Mutating a nanobody against PTS sugar transporter subunit IIA

The site on PTS sugar transporter subunit IIA poses a mixed chemical problem: aliphatic side chains that favor burial lie among arginines and histidines that need water or polar partners. A binder has to cover the first group without stranding the second. All structures and binding effects described here are computed, and none has been measured.

Target sequence: MDLASIIDRERCCVLNEKSKTEIIIELANSLEDFSGPQLNGGPIDIEELKKELFYREQLMSTGLGLGLAVPHVRFSGVKSPIVIAGIQPAGISDYESLDGNPVNIVIMIIVGENQHKQHIRLLSMIASRLKDNDLKQALLSAKNGDEIYSLLAGGGQLND

Starting nanobody sequence: QVQLQESGGGLVQAGGSLRLSCAASGRIYDNYALGWFRQAPGTEREFVAAIVWSDGSTYYADSVKGRFTISIDKAKNTVYLQMNSLKPEDTAVYYCAAGNYVRGLFDWRYWGQGTQVTVSS

Modelled complex:
Amino acid sequence: MDLASIIDRERCCVLNEKSKTEIIIELANSLEDFSGPQLNGGPIDIEELKKELFYREQLMSTGLGLGLAVPHVRFSGVKSPIVIAGIQPAGISDYESLDGNPVNIVIMIIVGENQHKQHIRLLSMIASRLKDNDLKQALLSAKNGDEIYSLLAGGGQLND
Amino acid sequence: QVQLQESGGGLVQAGGSLRLSCAASGRIYDNYALGWFRQAPGTEREFVAAIVWSDGSTYYADSVKGRFTISIDKAKNTVYLQMNSLKPEDTAVYYCAAGNYVRGLFDWRYWGQGTQVTVSS
């Protein structure tokens, strides 16, 4: 399991200046037409997904500090992980984080309900990967989702 | 599997104290955290306090800092919430929770059934 095998080009975007709520809605809505093998039967129930995401955020913010947030849920509508990446260079000031700094990088993680171990491994891998300041600065300078995808998937740059 | 059972709730006057206990059955791994949440009627469940099982690091909601103390007894597989200087606003059902702690993220997976705390003025 690695991030390159889970993330898709279509799941990476540069975000406009918006609130935490609007950004979570936008990232969840990007799955409206999703038809990948990660689905558990039919299309994702986006309204139910948003409810579960917001319930998780309301319990305790997923802002980790150092500009990173990881909104995440176990969701019965999927059977394998889906990762969605959004970059907001200006910062999302109402996304509460452990160090009080604005959140710039939002990595949304959706896993199946029976994938607890994989979920924990993904959370750990993403948090560890994004301690790399060079990667973070490159992500903040990305002009579009294709560049974000290339950086996260590790394709075509000198760190390989 | 982890099962959680709260106890110690009750009726107390404002300014008083209560100590909640949550006994865990099942295996608590070093990368787990235990915590307390509360929910008053007509409100959403809110975070109160958490403690990391391995190193005892603690986290508190701003509304309870200085008044509440979370602690663990690993030999008894038990987490405690000492609640001092109680206010009517602390009235709620208090839930014990457990789950993985990963680099600042809490993945709350297991929940108790709750214990009522009522603070009268």

Numbering is sequential along each chain and follows no antibody scheme. The nanobody meets the target through its CDR3 loop and neighboring framework. Mutations are always in the binder, and lie in CDR3 unless noted. Each mutant is built on and compared with the baseline, the best design so far, which changes only where stated.

The first mutant combines Arg103His, Asp107Ser and Arg109Gln. On the target, Arg103 touches Ala127 near Lys131, Asp107 forms a salt bridge with Arg74, and Arg109 lies against Arg74 and His116. Swap in these mutations and the nanobody ends up a far weaker predicted binder. No reliable pose emerges. Losing the salt bridge may contribute, but the effects cannot be separated.

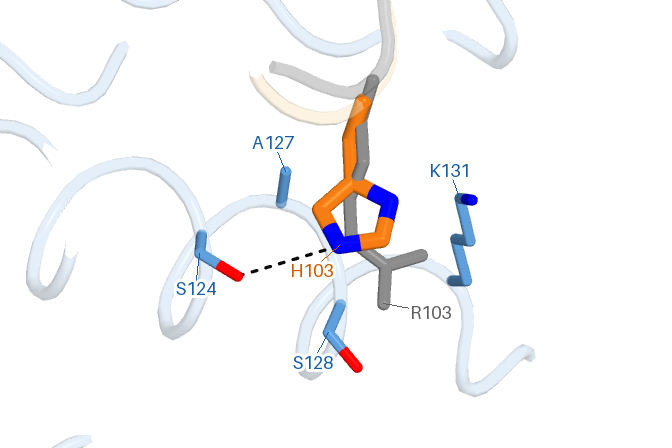
Arg103His near target Ala127 and Lys131, with the old side chain gray, the new one orange and the target's residues blue. Throughout, dashed lines are the polar contacts of just the one model drawn; only those that persist from model to model count as bonds in the text.

Val102Ile, Phe106Leu and Asp107Glu come next. Val102 rests on target Ile120, Leu123 and Ser124, Phe106 covers Met60 and hydrogen-bonds to Arg56 through its backbone, and Asp107 pairs with Arg74. The predicted effect on binding is a severe impairment. The complex has no dependable geometry. Each mutation preserves chemical class, which suggests that shape matters at one or more of these positions.

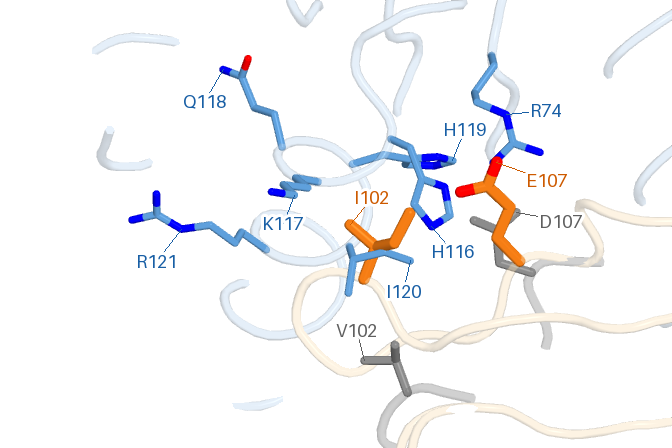
Val102Ile and Asp107Glu, overlaid on the baseline pose near target Arg74, His116 and Ile120.

Val102His alone puts an imidazole where valine meets the target helix at Ile120, Leu123 and Ser124. All told, this mutant is predicted to bind much more weakly. It cannot be placed with confidence. The larger, polar ring may be hard to accommodate with the loop's present neighboring residues.

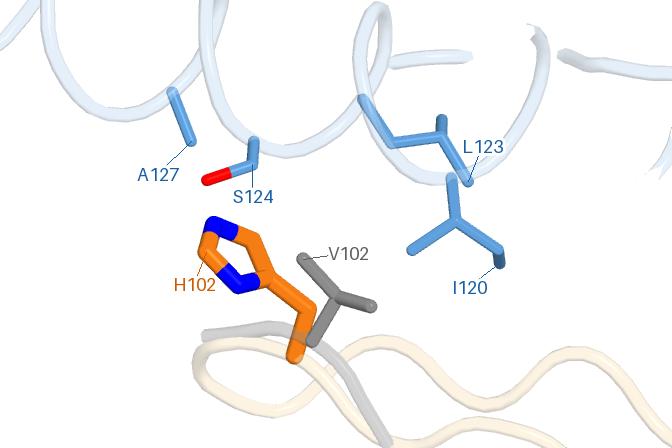
Val102His, overlaid on the baseline pose near target Ile120, Leu123 and Ser124.

Asn100His replaces an amide that hydrogen-bonds to target His116 and touches Ile120. With it, the nanobody is expected to bind about as well as the baseline. His100 keeps both interactions and also lies against His116, so the ring probably does much the same job as the amide. Asn100 stays.

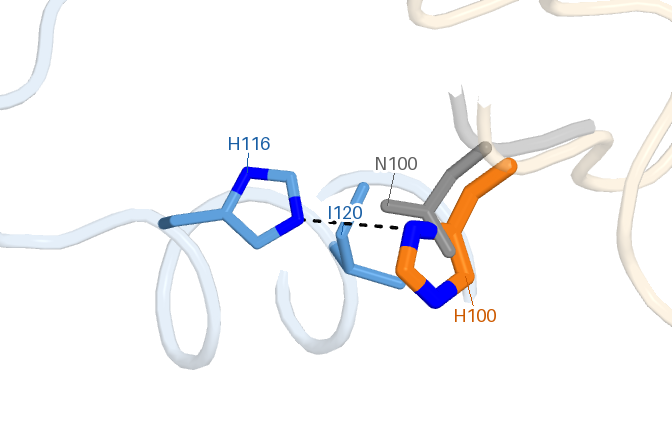
Asn100His beside target His116 and Ile120.

Leu105Ile, Phe106Leu and Asp107Pro alter consecutive residues. Leu105 nestles among target Thr62, Leu64, Val70, His72 and Leu123, while Phe106 engages Arg56 and Met60 and Asp107 engages Arg74. The computed result is a large impairment. No credible pose remains. Proline removes a charge and restricts the backbone, although altered packing at either preceding position could matter as much.

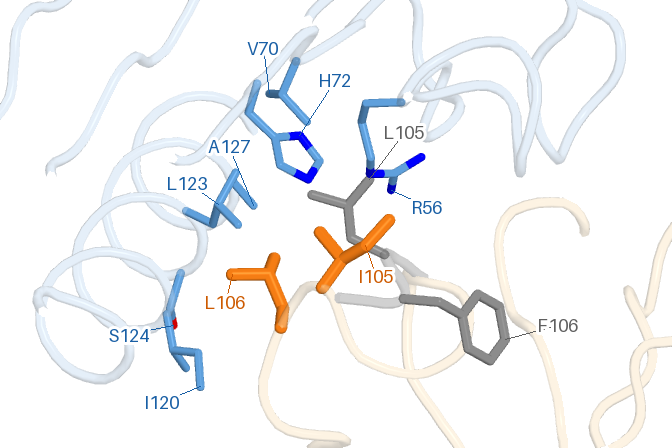
Leu105Ile and Phe106Leu near target Arg56, Val70, His72 and Leu123.

Arg103Ile removes a positive charge that sits over target Ala127, close to the similarly charged Lys131. Overall, predicted binding is essentially unchanged. Ile103 still touches Ala127, and binder Trp108 gains contact with target Met60. Arginine thus seems dispensable, but removing the repulsion is apparently not enough to help, and the mutation is not kept.

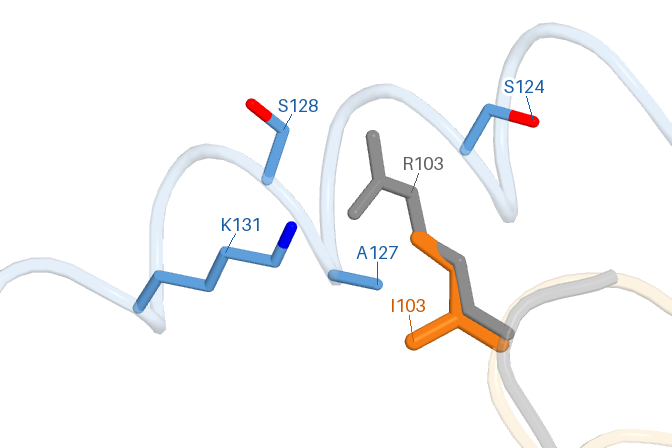
Arg103Ile beside target Ala127 and Lys131.

Val102Trp, Leu105Phe and Phe106Trp enlarge the side chains that meet, respectively, the target's Ile120 helix, the hollow around Leu64 and Val70, and Met60. Introduce them together and the modelled binder ends up far weaker. Its position is unresolved, plausibly because the added aromatic bulk crowds the interface.

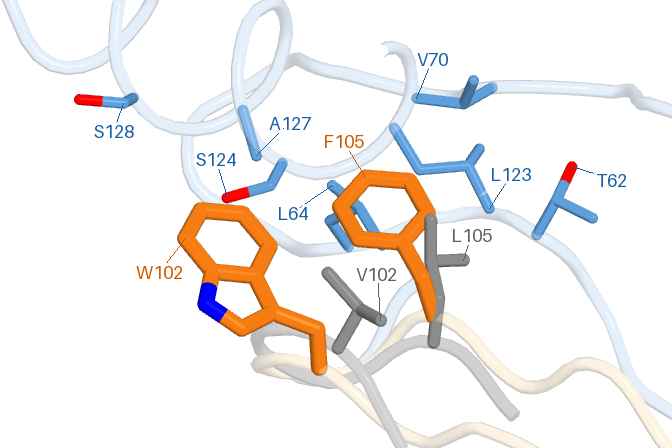
Val102Trp and Leu105Phe, overlaid on the baseline pose near target Leu64, Val70, Leu123 and Ser124.

Asn100Leu, Leu105Ile and Phe106Glu change the residues facing target His116, the Leu64 hollow and Met60. The forecast for binding is a major impairment, with no trustworthy pose. Leucine cannot supply asparagine's side-chain hydrogen bond, isoleucine branches differently from leucine, and glutamate brings charge to a nonpolar contact. Any of these could be responsible.

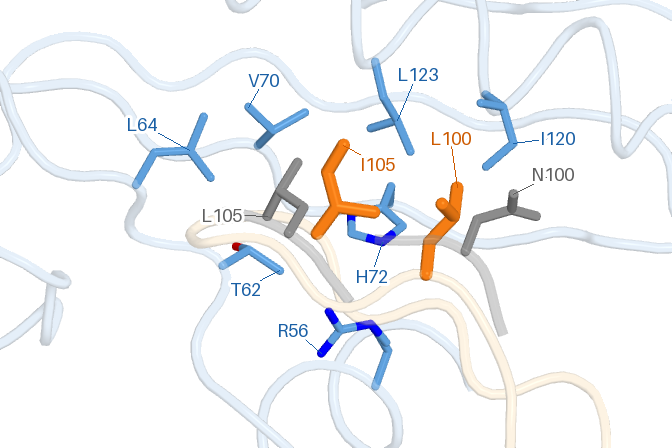
Leu105Ile and Asn100Leu, overlaid on the baseline pose near target Leu64, Val70, His72 and Ile120.

Asn100Asp turns the amide beside target His116 and Ile120 into a carboxylate of nearly the same size. On balance, the mutant is predicted to bind more strongly, and it becomes the baseline. Asp100 retains the hydrogen bond and lies against both residues, while binder Arg103 now reaches target Ser128. A negative hydrogen-bond acceptor probably suits this histidine- and arginine-bearing surface better than a neutral one.

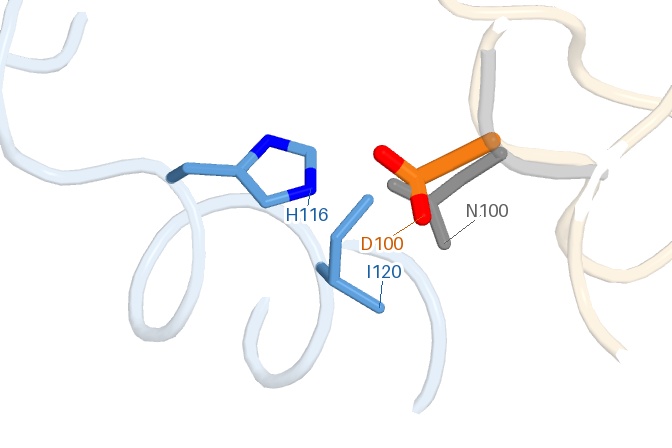
Asn100Asp beside target His116 and Ile120.

Phe106Ser, Asp107Ser and Arg109Lys follow. Phe106 covers target Met60, Asp107 pairs with Arg74, and Arg109 now hydrogen-bonds to His116 while lying close to the positive Arg74. Make these exchanges and predicted binding ends up far weaker. The model finds no convincing arrangement, perhaps because the serines give up both aromatic packing and a salt bridge.

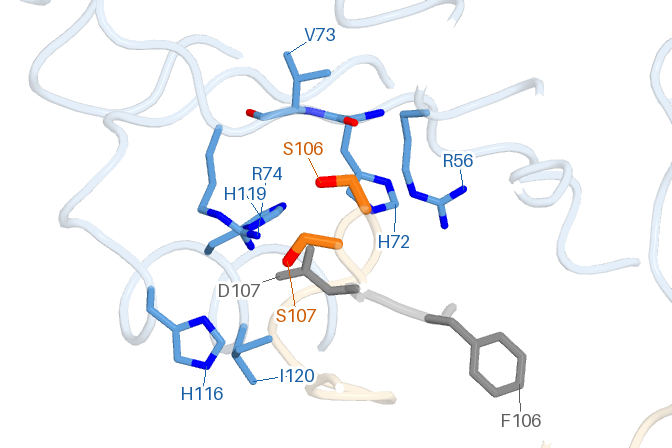
Phe106Ser and Asp107Ser, overlaid on the baseline pose near target Arg56, His72 and Arg74.

Asp100Lys reverses the charge of the residue that bonds to target His116 and touches Ile120. The expected effect on binding is a severe impairment. No pose is well supported. A long cation that cannot accept a hydrogen bond likely fits poorly on this basic surface.

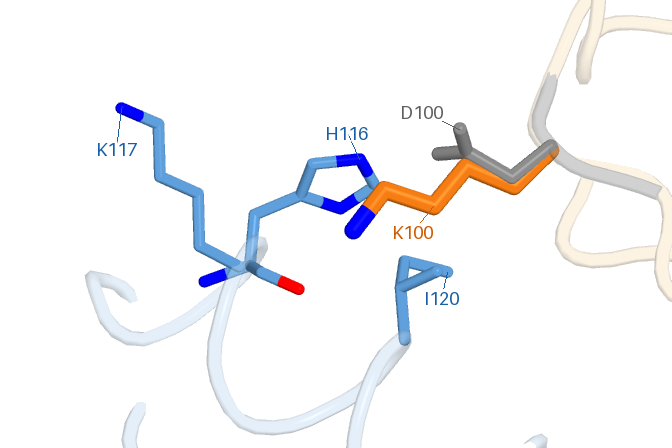
Asp100Lys, overlaid on the baseline pose near target His116, Lys117 and Ile120.

Asp100Tyr, Arg103Lys and Leu105Phe affect the bond to target His116, the contact with Ala127 and Ser128, and the hollow around Leu64. Taken together, they are predicted to weaken binding greatly, and the placement becomes uncertain. Loss of the carboxylate and crowding by the new rings are both plausible causes.

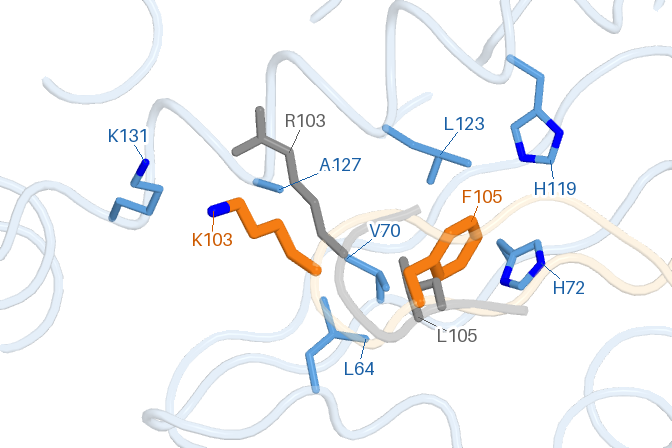
Leu105Phe and Arg103Lys near target Leu64, Val70, Ala127 and Lys131.

Arg109Tyr replaces a cation that hydrogen-bonds to target His116 but also presses against Arg74. Swap it in and the nanobody ends up a stronger predicted binder, making this the new baseline. Tyr109 lies against Arg74, probably exchanging repulsion for a favorable contact between ring and cation. Binder Asp107 leaves Arg74 for a salt bridge with target Arg56 and a hydrogen bond to His72, and binder Arg103 gains contact with Ser124. This rearrangement may account for part of the benefit.

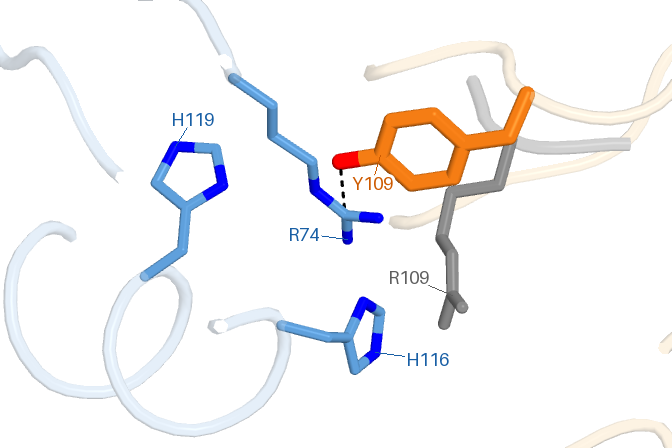
Arg109Tyr beside target Arg74, His116 and His119.

Asp100Ser shortens and neutralizes the side chain that bonds to target His116 and rests on Ile120. The predicted effect is an impairment of binding. Ser100 only grazes Ile120 and makes no bond to His116, presumably because its hydroxyl falls short.

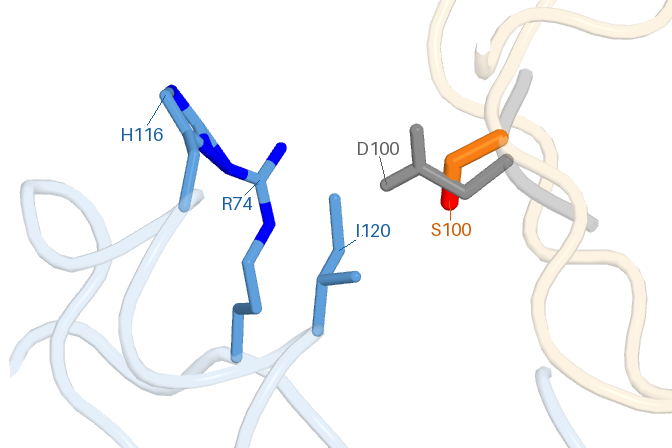
Asp100Ser near target Arg74, His116 and Ile120.

Asn31Thr, in CDR1, is combined with Leu105Ile and Asp107Tyr. Asn31 just brushes target Ile120, Leu105 fills the Leu64 hollow, and Asp107 links to Arg56 and His72. All told, the mutant is expected to bind far more weakly, and it lacks a reliable pose. The CDR3 mutations are the likelier causes, since they disturb more substantial contacts.

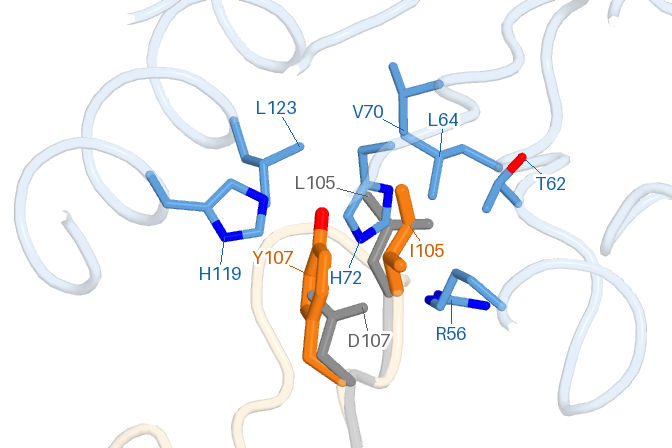
Leu105Ile and Asp107Tyr, overlaid on the baseline pose near target Arg56, Leu64, Val70 and His72.

Tyr32Asn, in CDR1, is combined with Val102His and Arg103Glu. Tyr32 has no persistent target contact, Val102 rests on Ile120, Leu123 and Ser124, and Arg103 touches Ser124 and Ala127 near Lys131. With these mutations, the nanobody ends up a stronger predicted binder and becomes the baseline. Asn32 also stays clear of the target, His102 meets Ile120 and Leu123, and Glu103 lies along Leu123, Ser124 and Ala127. Reversing the charge near Lys131 may help, although no salt bridge to it appears and no mutation can be credited individually. Val102His alone was strongly unfavorable in the starting design, so its effect seems to depend on context, in a way the contacts do not explain.

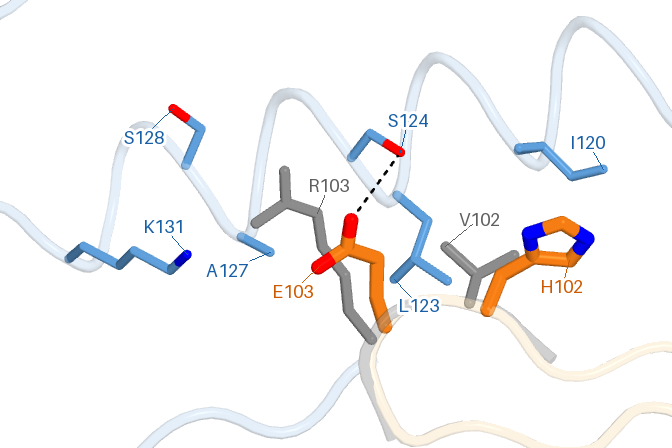
Arg103Glu and Val102His near target Ile120, Leu123, Ala127 and Lys131.

This mutant is the best design overall, carrying Tyr32Asn, Asn100Asp, Val102His, Arg103Glu and Arg109Tyr. It is predicted to bind far better than the starting nanobody, with moderate confidence in the interface. In its model, Tyr109 hydrogen-bonds to target His116, and Asp100 is no longer among the interface contacts.

Final nanobody sequence: QVQLQESGGGLVQAGGSLRLSCAASGRIYDNNALGWFRQAPGTEREFVAAIVWSDGSTYYADSVKGRFTISIDKAKNTVYLQMNSLKPEDTAVYYCAAGDYHEGLFDWYYWGQGTQVTVSS

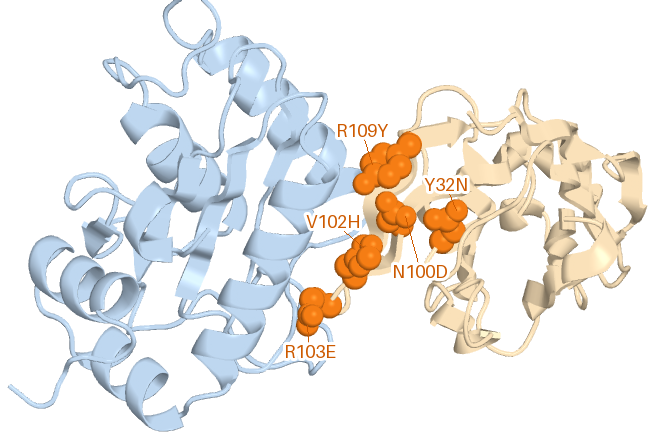
The final complex, with the target pale blue, the binder pale orange and side chains that differ from the start as orange spheres.

The predictions favor a binder that keeps its nonpolar core. Leu105 sits among target Thr62, Leu64, Val70 and Leu123, while aromatic Phe37, Phe47, Phe106, Trp108 and Trp111 cover target Leu59 and Met60. Framework Glu44 and Arg45 meet target Gln58, and Asp107 supplies a carboxylate for target Arg56 and His72. Every mutant altering positions 105 to 107 fares much worse in the models, though always with several mutations at once, so this stretch is best preserved as a unit.

Around that core, the predictions favor less positive charge: a short acid at binder position 100, an aromatic ring at 109 against target Arg74, and, as part of a combination, histidine at 102 and glutamate at 103 along the Ile120 helix. They disfavor lysine or serine at 100, histidine at 102 as a lone change to the starting design, and enlarging several packing residues together.